Antibody variants against a Mesorhizobium immunoglobulin-like domain

An exposed phenylalanine, touched by two heavy-chain loops at once, marked this largely β-stranded site on the bacterial spore germination immunoglobulin-like domain-containing protein from Mesorhizobium.

Target: MEVTVRGTLPVGDTTENVTYFILDTAKRAIVGQVILPKAVPRSLAVSLTVKVPSTAGSLAIGTFDDGGNFQVASFLRVEIPAVDPSADRSDGAVGPSGR

Starting antibody Fv: VH: QVQLVQSGAEVKKPGSSVKVSCKASGYKFTANAMHWVRQAPGQGLEWMGEILIGYDYTDYNQRFKGRVTITADESTSTAYMELSSLRSEDTAVYYCARSKKSHNNILDIWGQGTLVTVSS VL: DIVMTQTPLSLSVTPGQPASISCRSSQSLLLFGDNFFLHWYLQKPGQSPQLLIYELSKRASGVPDRFSGSGSGTDFTLKISRVEAEDVGVYYCMQVLQSPRTFGQGTKLEIK

All structures and binding changes were computed, and none was checked by measurement. Heavy- and light-chain residues carry the prefixes H: and L: and are numbered sequentially along each chain; target residues have no prefix.

1. The first trial swapped K to R at position H:101, where the CDR-H3 lysine lay against F64. The binder was predicted to be far looser than the start. No reliable pose emerged, but the broad guanidinium may have fitted poorly beside the ring.

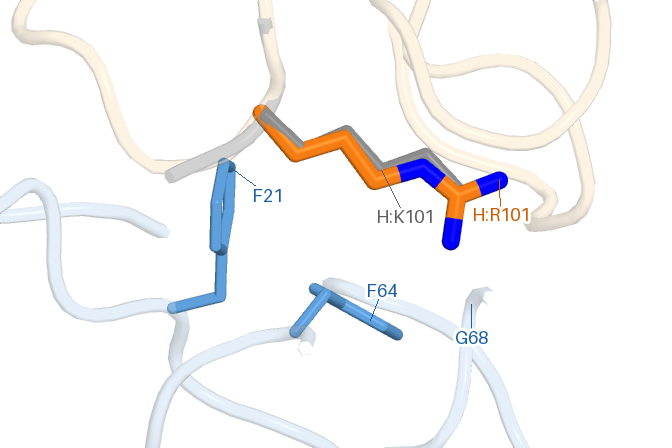
K to R at position H:101, with the old side chain gray, the new one orange, and target residues F21, F64 and G68 blue. Only one of the repeated predictions is pictured each time, with dashes for its possible hydrogen bonds; the text goes by what most predictions agree on, which may be fewer bonds.

2. Y to W at position H:55 replaced a CDR-H2 tyrosine resting on I30 and F64. This binder was expected to bind far more avidly than the start, and became the best design so far. The indole kept both contacts and reached L23, probably covering more of the hydrophobic patch. Elsewhere, L:E55 gained a hydrogen bond to N17, while light-chain contacts with P37 and T15 lapsed.

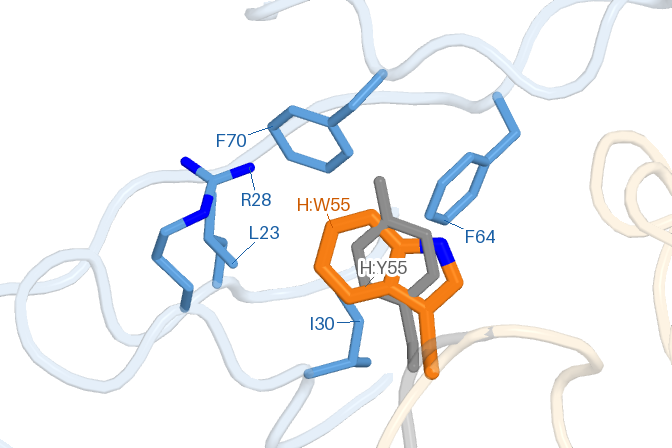
Y to W at position H:55, near L23, I30 and F64.

3. E to D at position L:55 shortened a CDR-L2 side chain that touched and hydrogen-bonded N17. The variant was modelled as an about equally effective binder and was not kept. Aspartate only grazed T15, E16 and N17, suggesting that the bond had been worth little.

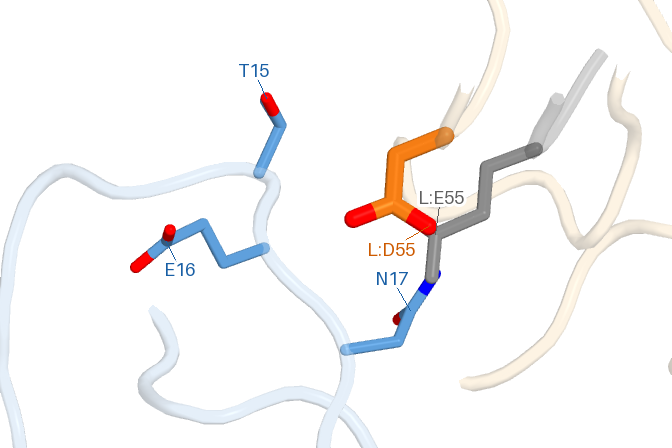
E to D at position L:55, beside T15, E16 and N17.

4. This trial combined K to Q at position H:28, W to L at H:55, S to D at H:102 and R to N at L:101. The old residues had, respectively, bonded to the G67 backbone, covered the hydrophobic patch, paired backbones with T19 and brushed Q33. The variant was predicted to bind far less favorably than the best design so far. It had no dependable pose; losing the indole was a plausible cause, though not an isolated one.

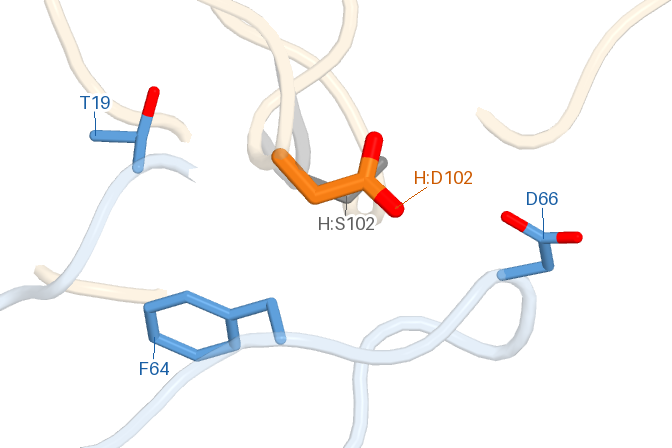
S to D at position H:102, laid onto the earlier design's pose near T19, F64 and D66.

5. L to W at position H:52 enlarged a CDR-H2 residue seated against F21 and I30. The complex was predicted to form far less readily. The binder could not be placed with confidence, perhaps because the indole was too bulky for that seat.

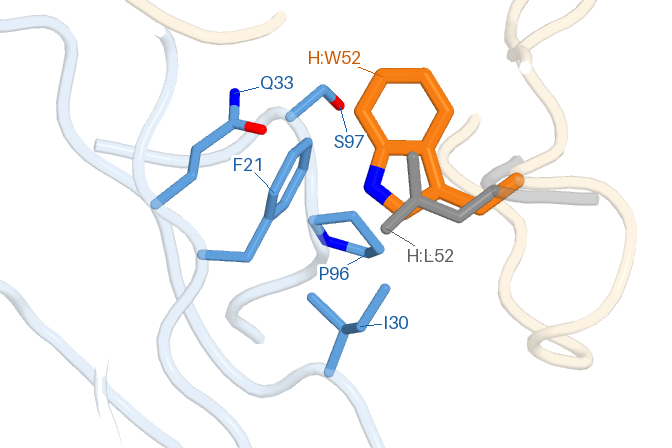
L to W at position H:52, near F21, I30 and Q33.

6. L to F at position H:52 replaced the same leucine, again beside F21 and I30. The binder was computed to be far looser than the best design so far. The ring kept those contacts and added F64, but H:S102 lost its backbone bond to T19 and H:H103 let go of E16. Accommodating the ring may have displaced CDR-H3.

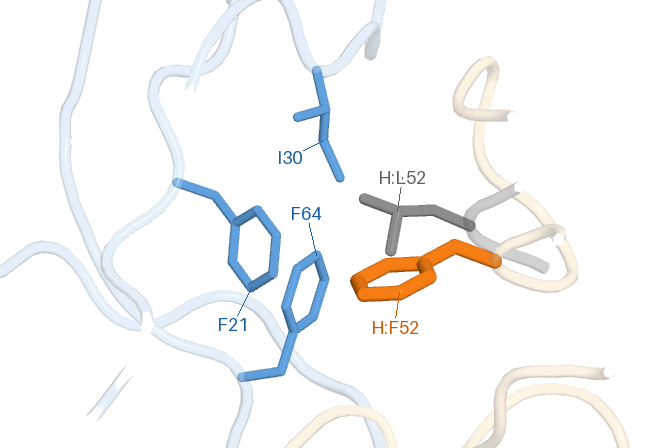
L to F at position H:52, with F21, I30 and F64.

7. L to I at position H:52 came with S to R at H:102, H to R at H:103 and N to Q at H:104. The leucine had touched F21 and I30, while the CDR-H3 trio had hydrogen-bonded E16, N17, T19 and Q33. The binder was expected to bind far less avidly. H:I52 kept its packing, and H:R102 formed a salt bridge with E16 but sat near the like-charged K38. H:R103 scarcely reached the target and H:Q104 lost the Q33 bond, so several costs probably outweighed the bridge.

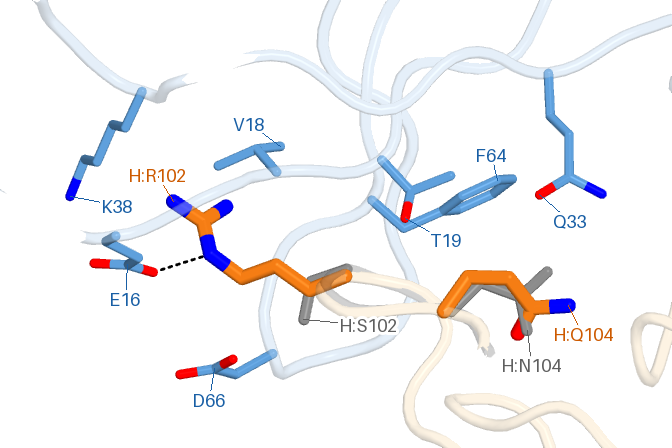
S to R at position H:102 and N to Q at H:104, near E16, T19, Q33 and K38.

8. The swaps were W to Q at position H:55, N to W at H:104, K to R at L:58 and R to N at L:101. In that order, the originals had covered the hydrophobic patch, bonded to T19 and Q33, bonded to the T15 backbone and grazed Q33. The variant was modelled as a far weaker binder. No trustworthy pose resulted; a polar group on the patch and bulk at H:104 were both suspects.

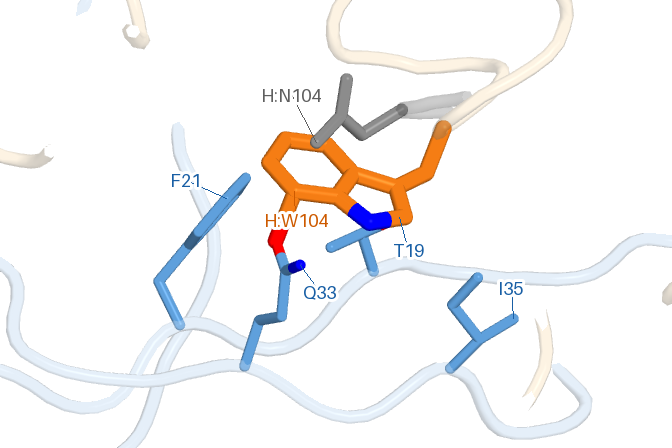
N to W at position H:104, near T19, F21, Q33 and I35.

9. N to H at position H:105 changed a CDR-H3 residue that hardly reached Q33 and I35. The variant was predicted to bind more favorably than the best design so far, and the swap was carried forward with H:W55. The imidazole lay against N17 and I35, plausibly filling spare room. H:W55 also reached A29, and the light chain regained packing on P37 and T15 while shedding some contacts with N17.

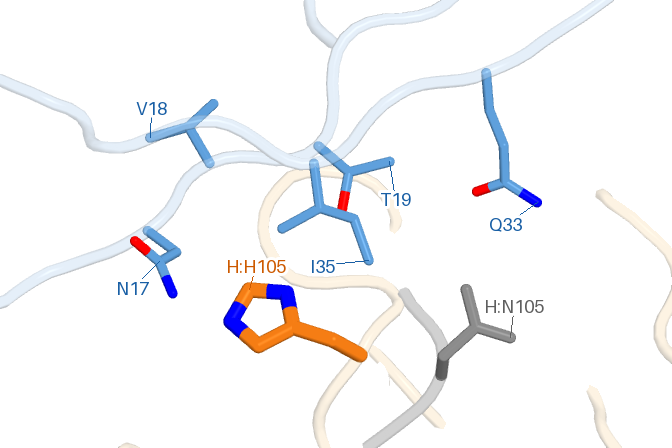
N to H at position H:105, near N17, Q33 and I35.

10. K to R at position H:28 accompanied L to N at H:52, L to F at L:31 and E to D at L:55. H:K28 had held G67, and H:L52 had touched F21, I30 and F64; L:L31 had skimmed I35 through P37, and L:E55 had met E16 and N17. The complex was predicted to form far less readily. Without a credible pose the cause stayed open, although asparagine seemed ill suited to the leucine's nonpolar surroundings.

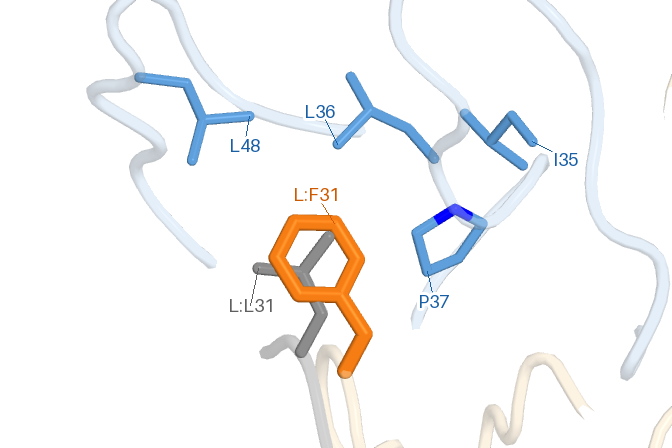
L to F at position L:31, near I35, L36, P37 and L48.

11. D to T at position H:59 removed a CDR-H2 charge in marginal contact with Q33. The binder was computed to be on par with the best design so far, which stayed unchanged. Threonine was just as peripheral, probably explaining the indifference, although H:Y57 picked up F21.

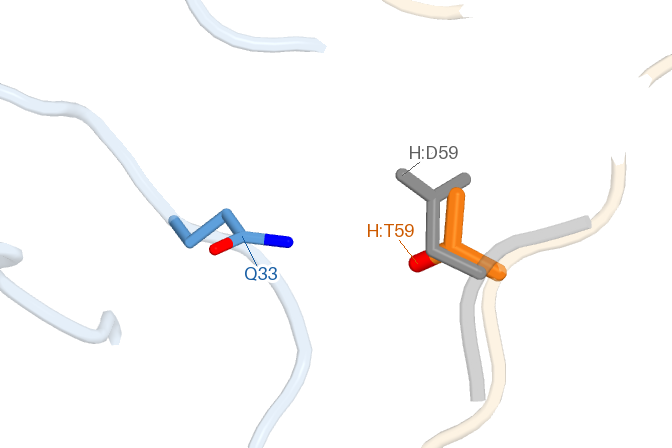
D to T at position H:59, beside Q33.

12. This trial made F to Y at position L:32, F to L at L:36, F to Y at L:37 and E to Q at L:55. In CDR-L1, L:F32 had rested on L36, L44 and V46, L:F36 had met T15 and N17, and L:F37 had touched N17 and I35; L:E55 had contacted E16 and N17. The binder was expected to bind more avidly, and all four swaps were kept. Both tyrosines preserved the packing and added hydrogen bonds to target backbone, L:Y32 at S47 and L:Y37 at I35. L:L36 reached E16, L:Q55 held N17, and L:V96 met I35 as H:H105 lost its packing. The hydroxyls may have helped, but their effect was not isolated.

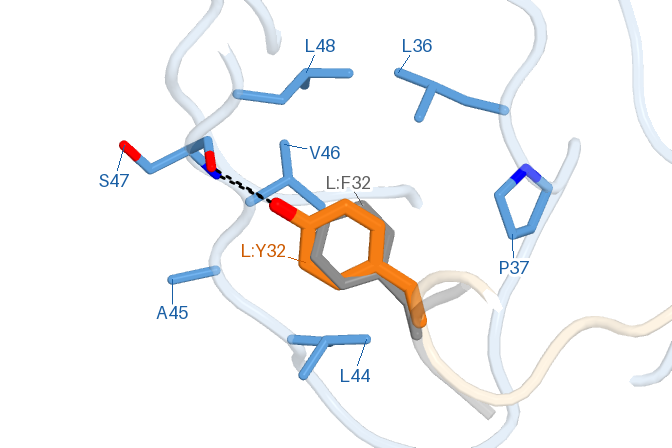
F to Y at position L:32, with L36, L44, V46 and S47.

13. K to H at position H:28 replaced the CDR-H1 lysine bonded to the G67 backbone. The variant was modelled as a similarly effective binder and was set aside. Histidine merely brushed D66 and G67, implying that this bond to a target loop contributed little.

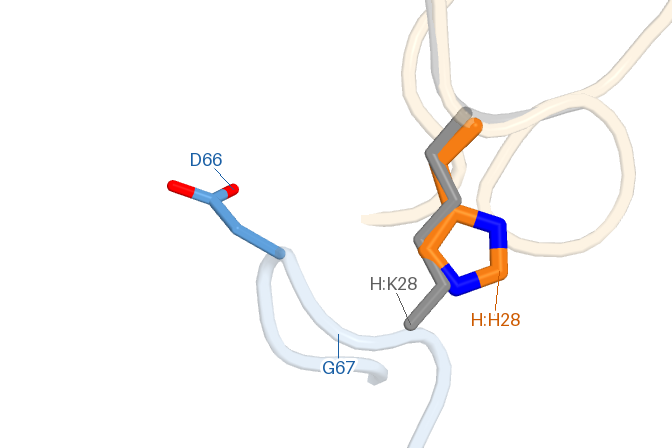
K to H at position H:28, beside D66 and G67.

14. H to Q at position H:103 exchanged a histidine that bonded to E16 and leaned on V18. The variant was computed to bind about as favorably, and histidine stayed. Glutamine kept the E16 bond and traded V18 packing for a bond to the N17 backbone, so either polar side chain apparently served.

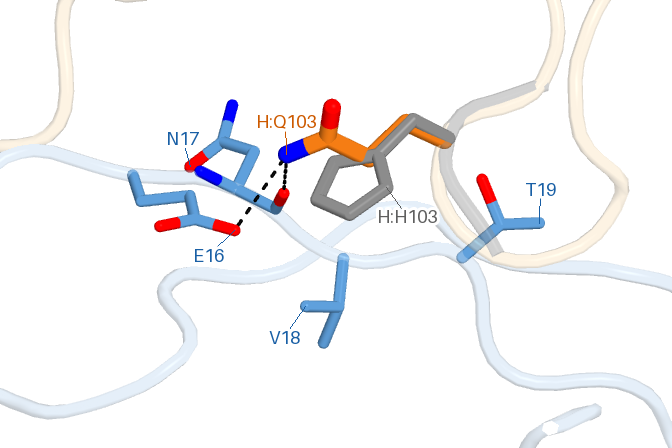
H to Q at position H:103, with E16, N17 and V18.

15. Q to E at position L:55 restored the acid where glutamine had touched N17 and bonded to its backbone. The complex was predicted to form about as readily, and glutamine was retained. Glutamate kept that bond and lay against E16. The predicted gain in trial 12 therefore probably came from the CDR-L1 swaps as a group.

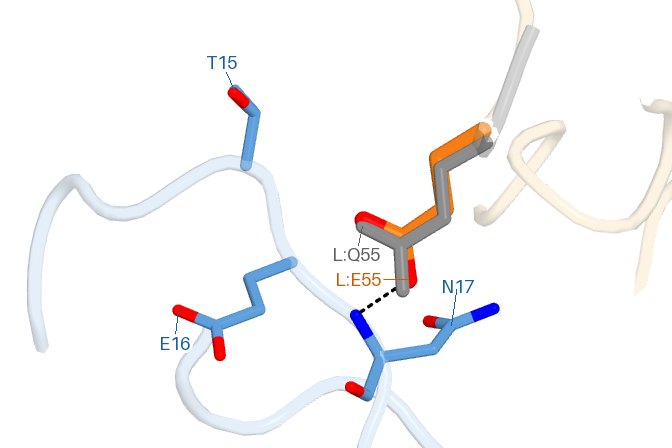
Q to E at position L:55, beside T15, E16 and N17.

16. K to L at position H:101 was joined by H to R at H:103, Y to L at L:37 and Q to E at L:55. The heavy-chain pair had contacted F64, E16 and V18, and the light-chain pair N17 and I35. The prediction was a looser binder than the best design so far. H:L101 touched F21 and F64, and L:E55 still bonded to N17, but H:R103 lost the E16 bond and L:L37 kept only its I35 packing. Those losses were the likeliest costs.

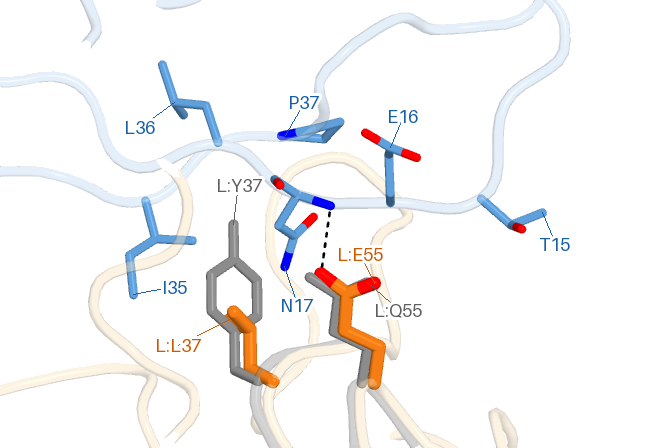
Y to L at position L:37 and Q to E at L:55, near E16, N17 and I35.

17. L to I at position H:52 was combined with S to E at H:102, L to W at L:36 and Y to L at L:37. The originals had engaged, respectively, the hydrophobic patch, the T19 backbone, T15 through N17, and N17 with I35. The binder was expected to bind far less avidly. H:I52 missed F64, H:E102 approached the like-charged D66, L:W36 made no lasting contact, and L:L37 lost the bond to I35. Any of these could have contributed.

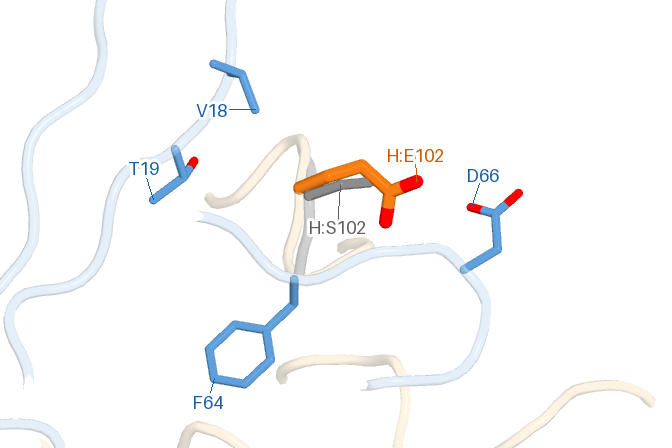
S to E at position H:102, near T19, F64 and D66.

The best design overall was that of trial 12, carrying H:W55, H:H105, L:Y32, L:L36, L:Y37 and L:Q55. It was predicted to bind far better than the start, with a confidently modelled interface.

Its sequence: VH: QVQLVQSGAEVKKPGSSVKVSCKASGYKFTANAMHWVRQAPGQGLEWMGEILIGWDYTDYNQRFKGRVTITADESTSTAYMELSSLRSEDTAVYYCARSKKSHNHILDIWGQGTLVTVSS VL: DIVMTQTPLSLSVTPGQPASISCRSSQSLLLYGDNLYLHWYLQKPGQSPQLLIYQLSKRASGVPDRFSGSGSGTDFTLKISRVEAEDVGVYYCMQVLQSPRTFGQGTKLEIK

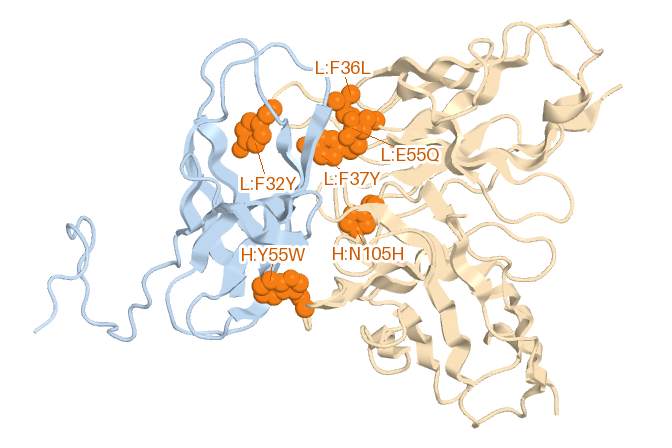
The whole final complex, with the target pale blue, the binder pale orange and side chains that differ from the start as orange spheres.

The predictions favored a binder that covered the hydrophobic patch of F21, L23, I30 and F64 with tryptophan at H:55 and leucine at H:52. In CDR-H3 they favored lysine at H:101, small polar residues at H:102 and H:104 along T19, histidine or glutamine at H:103 facing E16, and histidine at H:105, although its direct packing did not persist. In the light chain they preferred tyrosines at L:32 and L:37, which both packed and bonded to backbone, together with leucine at L:36. H:28, H:59 and L:55 tolerated the single swaps tried. The clearest things to avoid were aromatics at H:52 and arginine at H:101; charge at H:102, arginine at H:103 and leucine at L:37 also looked unfavorable, but were seen only alongside other swaps.